# Side-chain replacements in a minibinder against a clan AA aspartic protease

The target, a clan AA aspartic protease from Sulfolobaceae: MNLDLEVEGVTVKFKIDSGFDGECLVSYDIFRSLPGEELEGPPVRLSDGNMYATMMKMVKIKFLGKEIYAICIANSFINKNLIGEKLLERLQIILDYKNLQVKDP

The starting minibinder, 73 residues long: MTESERRLLERMDAALSAGREWMARRYPGLVRARDFFEREGSATPEKVQRVIDDLRREGYDDDARALAAIRNA

The predicted pose of the binder on its target:
């Protein structure tokens, strides 16, 4: 399942990956274009079974008119855009809030 | 606490939550800073800069850089 999110003003198509233990992973090309300080990030194991060292940036994500800050990680050998369960849960809270505004009298 | 201060604390919480135990081991000074702001009930720009300076002085250069990056986000 895919989800488009605006990351620092740029729309990125993500694959939702419940096996990804993190918030956001972006391809290295996207990561290089993101503003902010590059910091050492947590290592990640991907579906190929390999462990990757990562870099990370704090990014602003816009979803349904709300802005939140999240950690996006990257590695120069990874060409994927993934949303993990940690970020998905935060996005679901925003979606539920918007639904209450429409449905709740 | 001001809106700006609240947003800073939210960013710190997001960063620390993303990597949980790994983040605490890699950036112990960032955890210390978050606990300090909690105890103080404030994170004014001057207080944040003082913490950054303290971290650098104590040899926690990476933590200082991380806190500065979070402040500037």
């Amino acid at each position: 399942m895919n989800l488009d999110l605006e990351v620092e003003g740029v729309t990125v198509k993500f694959k939702i990956d419940s096996g990804f233990d993190g918030e956001c992973l972006v391809s290295y090309d996207i990561f290089r274009s993101l503003p902010g300080e590059e910091l050492e990030g947590p290592p990640v194991r991907l579906s190929d079974g390999n462990m990757y060292a990562t870099m990370m940036k704090m990014v602003k994500i816009k979803f349904l008119g709300k802005e939140i800050y999240a950690i996006c990680i990257a590695n120069s050998f990874i060409n994927k855009n993934l949303i993990g369960e940690k970020l998905l849960e935060r996005l679901q809270i925003i979606l539920d809030y918007k639904n209450l505004q429409v449905k709740d009298p | 606490m001001t809106e700006s201060e609240r947003r800073l604390l939210e960013r710190m919480d997001a960063a620390l939550s993303a990597g949980r135990e790994w983040m605490a081991r890699r950036y112990p000074g960032l955890v210390r800073a978050r606990d300090f702001f909690e105890r103080e009930g404030s994170a004014t720009p001057e207080k944040v800069q003082r913490v950054i300076d303290d971290l650098r002085r104590e040899g926690y250069d990476d933590d200082a850089r991380a806190l500065a990056a979070i402040r500037n986000a």

The site combines a largely hydrophobic patch on the target's strands (M56, M58, Y69 and I71) with a loop running from E37 to P43, rich in glutamate and proline. The binder's first helix lies against the patch, its second helix and the following loop meet target E40 to P43 and M56, and its fifth helix sits by target E37 to L39.

All structures and outcomes here are computed, with a prediction of the complex standing in for a laboratory measurement. Each variant is compared with the parent sequence, meaning the best design up to that point.

## A69Q

If we introduce A69Q, the prediction is looser binding. Binder A69, in the fifth helix, rests against target E37. Glutamine keeps that contact and adds a hydrogen bond to the E37 backbone, so the contacts do not explain the decline. An extra hydrogen bond need not improve a design, and the parent sequence stays.

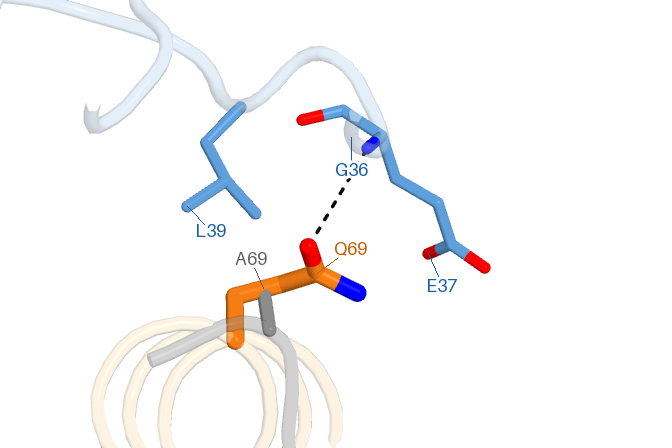
A69Q beside target G36, E37 and L39, with the old side chain gray, the new one orange and target residues blue. Only one of the repeated predictions is pictured each time, with dashes for its possible hydrogen bonds; the text goes by what most predictions agree on, which may be fewer bonds.

## Y27M

The binder is altered by Y27M, and its modelled grip loosens greatly. Binder Y27, in the loop after the second helix, hydrogen-bonds to the backbone of target E40 and lies against M56. Methionine has no hydroxyl and finds no stable contact. Packing of binder R26 on target E40 and binder A66 on target L39 also disappears, suggesting that tyrosine steadies the surrounding interface. We keep Y27.

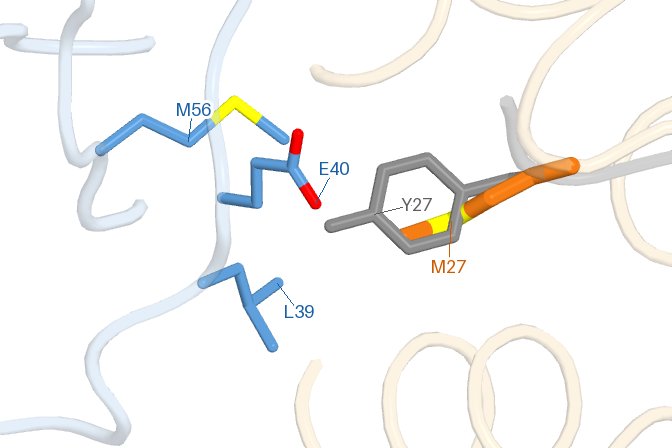
Y27M near target L39, E40 and M56.

## R26L and Y27R

In the presence of R26L and Y27R, predicted binding appears sharply diminished. Binder R26, in the second helix, lies along target E40 and forms a salt bridge with it, while Y27 holds the same residue's backbone. The variant cannot be placed reliably on the target. Moving the arginine along by one position evidently does not compensate, though we cannot divide the blame between the replacements. Neither is kept.

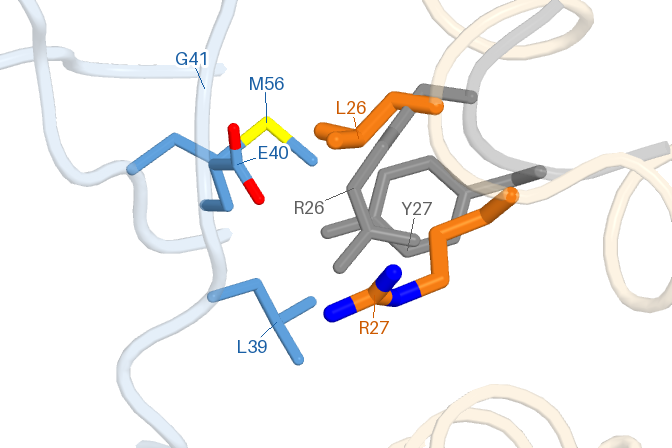
R26L and Y27R overlaid on the parent's pose, near target L39, E40, G41 and M56.

## R11K and A14P

With R11K and A14P together, predicted affinity falls below that of the parent sequence. Both lie in the first helix. R11 rests on target M58 and Y69, whereas lysine here retains only Y69. A14 grazes the hydrophobic patch and target R90, and proline only brushes E23 and I71.

Binder A15 also loses target I71, and binder A18 loses its backbone hydrogen bond to target K86. Proline lacks an amide hydrogen and may distort the helix, but this pair cannot establish the cause. It is dropped.

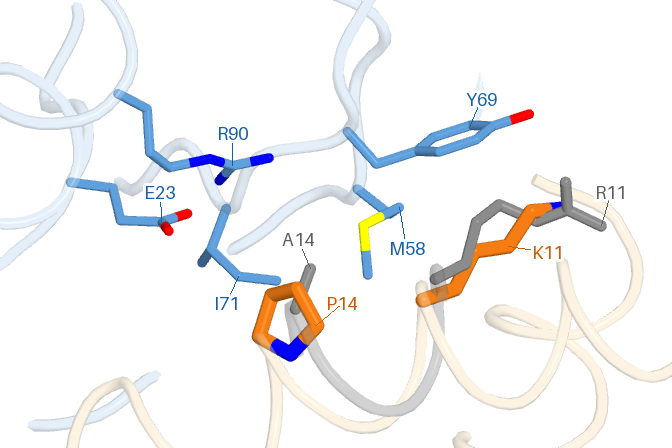
R11K and A14P among target E23, M58, Y69, I71 and R90.

## W22T and Y27M

Computationally, the binder carrying W22T and Y27M binds far less favorably than the parent sequence. Binder W22, in the second helix, spreads its indole over target E40, G41, P42 and P43. Small, polar threonine cannot cover that surface, and no dependable pose emerges. Since Y27M is already damaging alone, the threonine's share is unclear. Both are discarded.

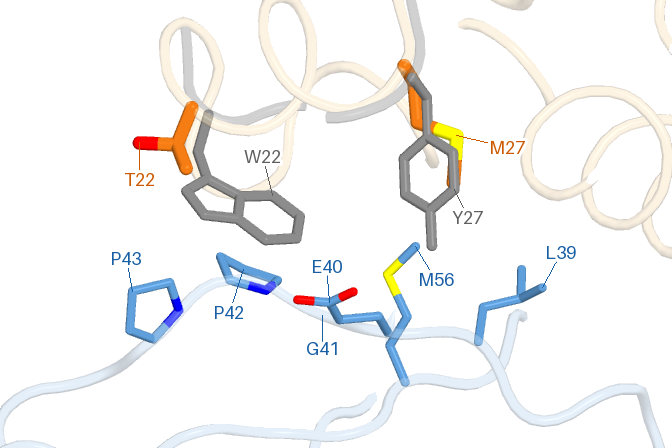
W22T and Y27M overlaid on the parent's pose, near target L39 to P43 and M56.

## W22F and R26N

If we introduce W22F and R26N, we see much looser predicted binding, with the binder's placement uncertain. Phenylalanine offers the target loop a smaller ring than tryptophan, and asparagine is too short and uncharged to reproduce the salt bridge to target E40. Either loss could be responsible. The parent sequence stands.

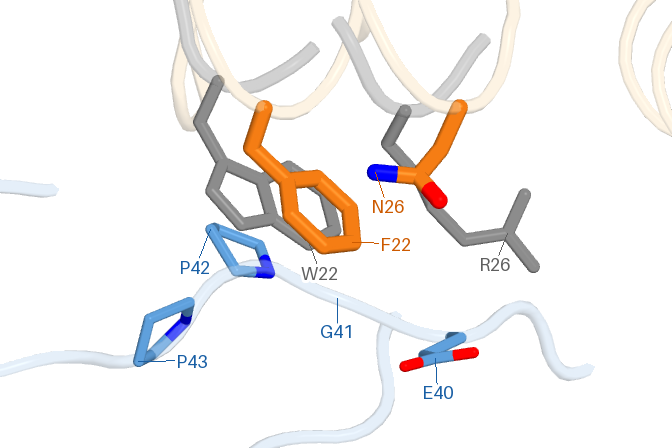
W22F and R26N beside target E40, G41, P42 and P43.

## R26L

The binder is altered by R26L alone, and its computed grip is greatly weakened. Again there is no trustworthy pose, even with W22 and Y27 intact. Leucine supplies hydrocarbon for packing but no charge to pair with target E40, so we infer that arginine's reach and positive charge matter here. R26 stays.

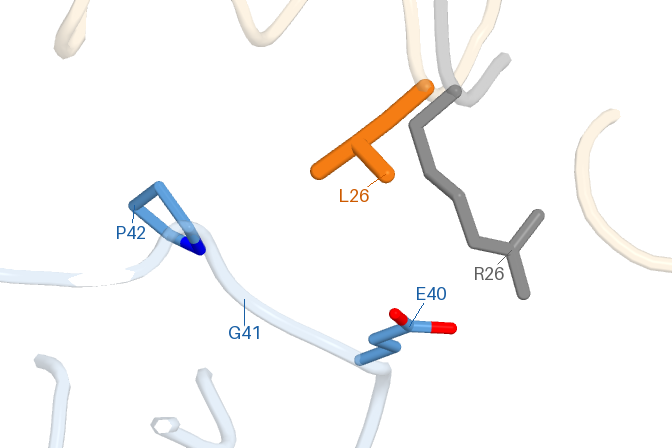
R26L next to target E40, G41 and P42.

## R11E

In the presence of R11E, modelled binding appears strongly diminished, and the complex has no reliable arrangement. Glutamate reverses the charge and shortens the chain that lay over target M58 and Y69. The target is acidic in this neighborhood, with E85 and E89, so repulsion may add to poorer packing. The replacement is set aside.

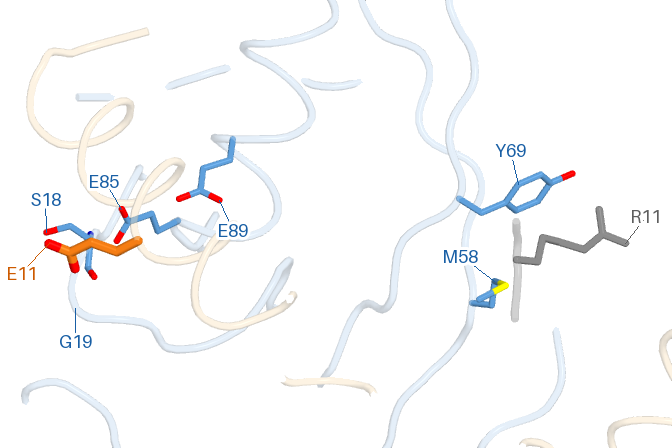
R11E overlaid on the parent's pose, near target M58, Y69, E85 and E89.

## Y27E

For Y27E, predicted affinity is far below that of the parent sequence, with no convincing placement on the target. Glutamate removes both the ring that met target M56 and the hydroxyl available to the E40 backbone. It also brings negative charge toward E40, which probably compounds the loss. Tyrosine is retained.

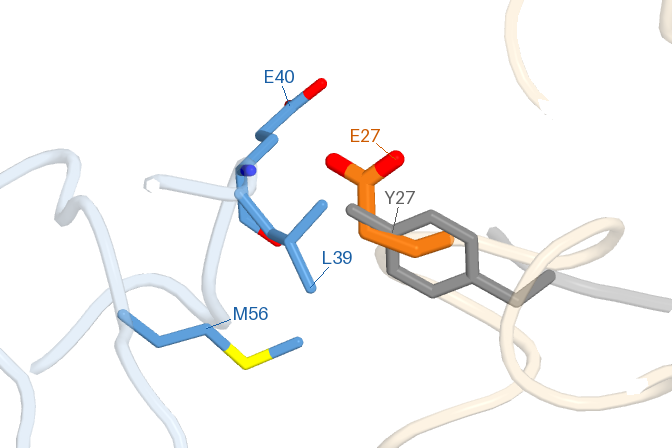
Y27E overlaid on the parent's pose, near target L39, E40 and M56.

## W22L

Computationally, the binder carrying W22L binds much less favorably than the parent sequence and lacks a well-defined pose. This isolates position 22, where hydrophobicity alone seems insufficient. Glycine and proline present a shallow surface well suited to a broad, flat ring, which branched leucine cannot imitate. We keep W22.

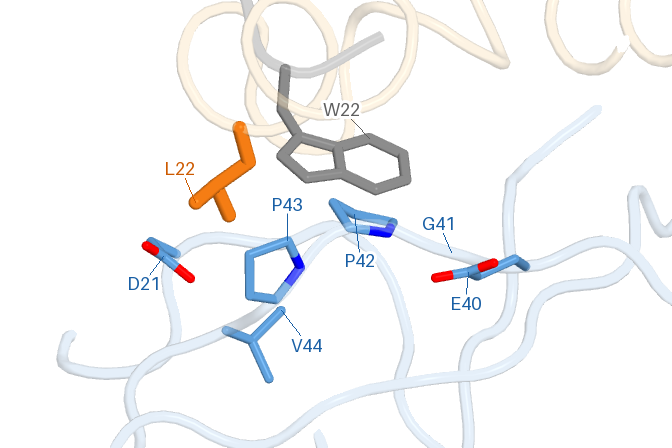
W22L beside target D21 and the stretch from E40 to V44.

## A15L and E58Q

If we introduce A15L and E58Q, the prediction is tighter binding. In the first helix, A15 reaches only target I71, while leucine extends to L39 and M56 as well. Binder position 58, in the fourth helix, has no persistent target contact as either glutamate or glutamine.

The gain comes despite losing the hydrogen bond from binder A18 to target K86, and the packing of binder R65 on target L39 and binder A73 on target M58. Better filling of the hydrophobic patch is a plausible reason, but neither replacement is tested alone. Both enter the parent sequence.

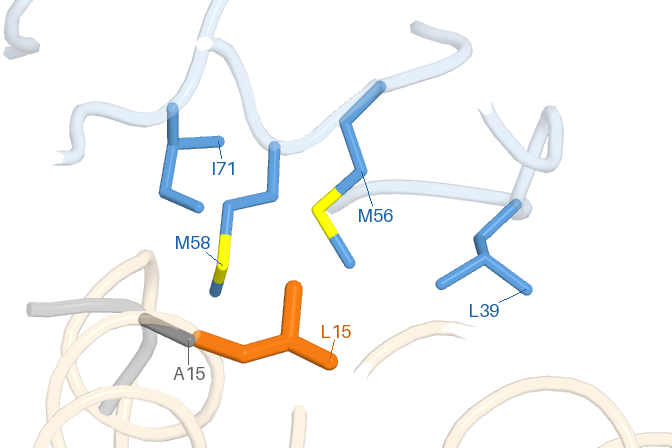
A15L among target L39, M56, M58 and I71.

## G19N

The binder is altered by G19N, and its predicted grip stays about as it was. Glycine, in the loop after the first helix, only skims target P42. Asparagine settles against that proline, but binder L15 loses target L39. The two effects may cancel, and G19 remains.

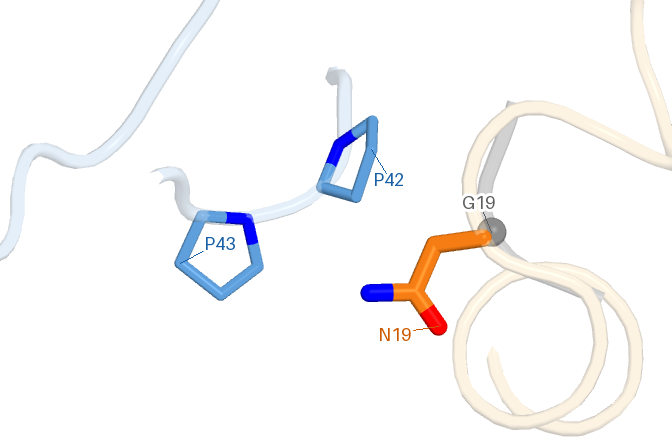
G19N next to target P42 and P43.

## M23L

In the presence of M23L, computed binding appears diminished. Methionine and leucine at this second-helix position both contact target M56, while binder L15 trades target L39 for M58. Leucine's shape may nudge the neighboring packing, although the contacts give no clear cause. M23 is kept.

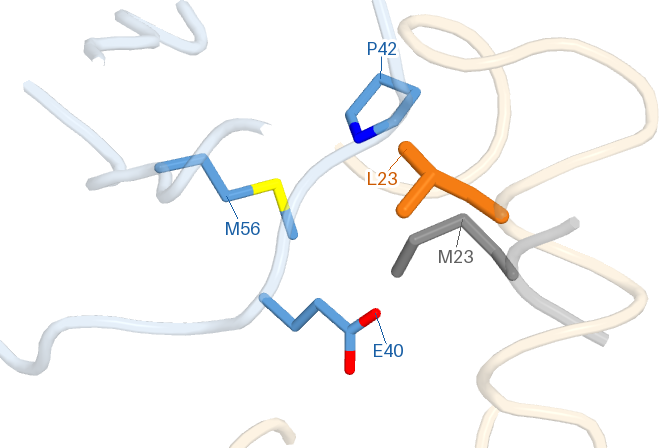
M23L near target E40, P42 and M56.

## R11K

With R11K alone, predicted affinity improves over the parent sequence. Lysine keeps the positive charge and, like arginine, lays its hydrocarbon chain on target M58 and Y69. Binder R7 now meets target Y69, and binder A73 regains target M58, perhaps because the slimmer side chain allows a closer fit.

This casts suspicion on proline in the earlier R11K and A14P pair, though the parent sequence has since changed. K11 is carried forward.

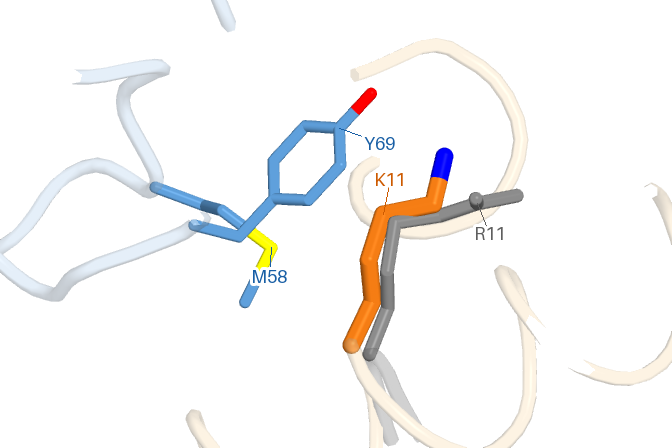
R11K against target M58 and Y69.

## A14I

Computationally, the binder carrying A14I binds more favorably than the parent sequence. Alanine hardly reaches target M58, Y69 and I71, whereas isoleucine packs against them all and against A70. A larger nonpolar side chain appears to fill spare room over the strands, while keeping the helical backbone hydrogen bonding that proline cannot. I14 joins the parent sequence.

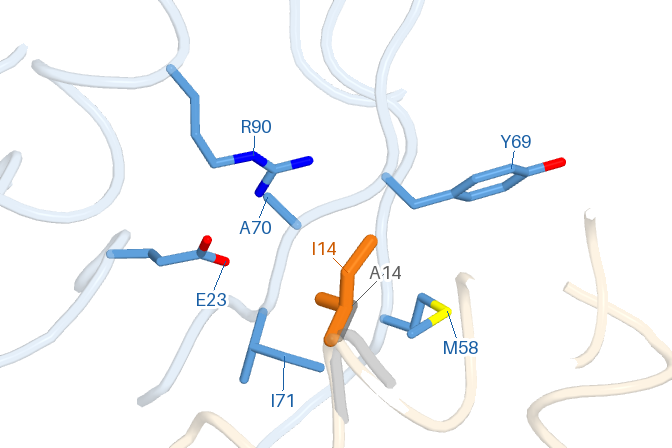
A14I among target E23, M58, Y69, A70, I71 and R90.

## Y27L

If we introduce Y27L, we see looser predicted binding. Leucine cannot make tyrosine's hydrogen bond to the target E40 backbone and has no lasting contact of its own. Binder L15 loses target I71, and binder A66 loses target L39.

Elsewhere, binder S17 hydrogen-bonds to target K86, binder R20 forms a salt bridge with target D21, and binder M23 meets target G41. These gains apparently fall short of compensating, so Y27 stays.

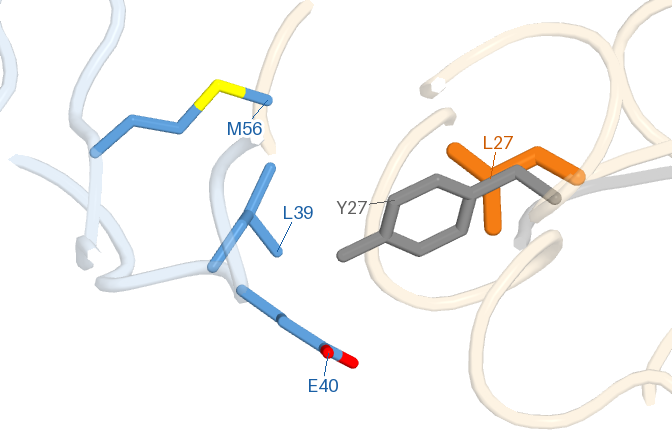
Y27L near target L39, E40 and M56.

## M23V

The binder is altered by M23V, and its modelled grip is essentially unchanged. Valine still contacts target M56. Binder S17 gains a hydrogen bond to target K86 and binder R20 a salt bridge to target D21, while binder A18 loses target P42. Since valine is tolerated where leucine is not as good, shape may matter more than length here. With no clear gain, M23 remains.

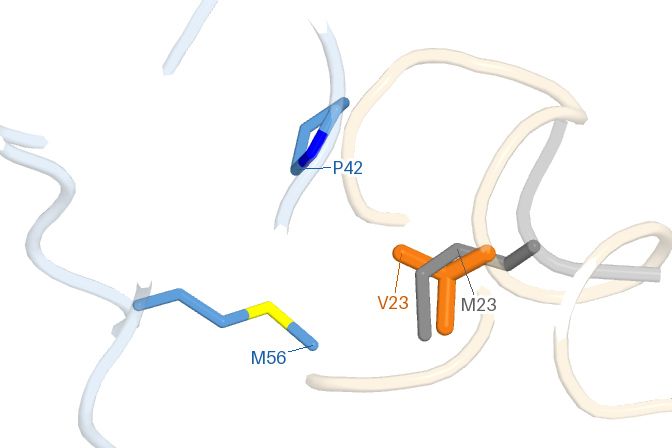
M23V beside target P42 and M56.

## L15N

In the presence of L15N, predicted binding appears greatly diminished. Leucine sits among target L39, M56 and I71, where a polar amide would shed water with few hydrogen-bond partners in return. The binder adopts a different pose, with asparagine only brushing target G19 and D21. This supports L15 as a hydrophobic anchor, and it is retained.

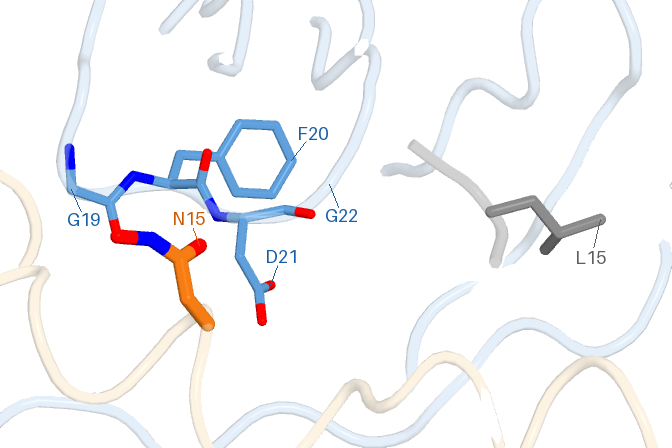
L15N with the parent binder overlaid on the variant's pose, near target G19, F20, D21 and G22.

## The resulting design

The best design carries R11K, A14I, A15L and E58Q. It is predicted to bind far better than the starting minibinder, with a confidently modelled interface.

Its sequence: MTESERRLLEKMDILLSAGREWMARRYPGLVRARDFFEREGSATPEKVQRVIDDLRRQGYDDDARALAAIRNA

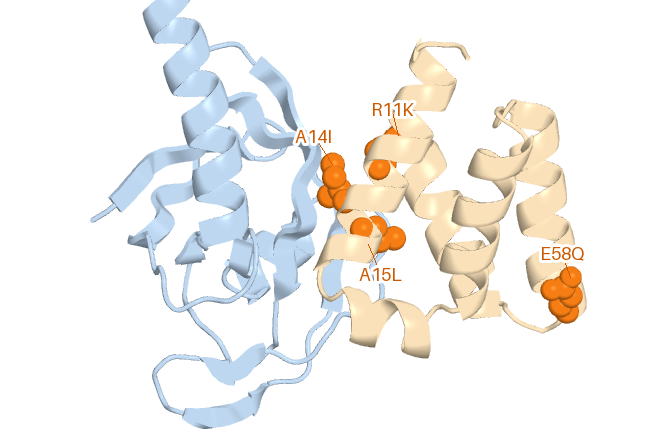
The whole complex, with the target pale blue, the binder pale orange and side chains that differ from the start as orange spheres.

## What this target wants from a binder

Over the target's hydrophobic strands, the predictions favor substantial nonpolar side chains on the first helix: I14 against target M58, Y69, A70 and I71, and L15 against target L39, M56 and I71. Position 11 suits a long, positive side chain, with lysine preferred in the improved background. Position 23 accepts methionine or valine against target M56.

Along the target loop, they favor the broad ring of W22 over E40 to P43, the charge of R26 paired with E40, and the hydrogen bond from Y27 to the E40 backbone. Binder R65 also forms a salt bridge with target E37 and a hydrogen bond to the E38 backbone, although its importance is untested.

The predictions argue against glutamate at binder positions 11 or 27, asparagine at 15, leucine at 23, glutamine at 69 and probably proline at 14. They also disfavor trading W22, R26 or Y27 for aliphatic side chains. Overall, they reward filling the hydrophobic patch while preserving the hold on the target loop.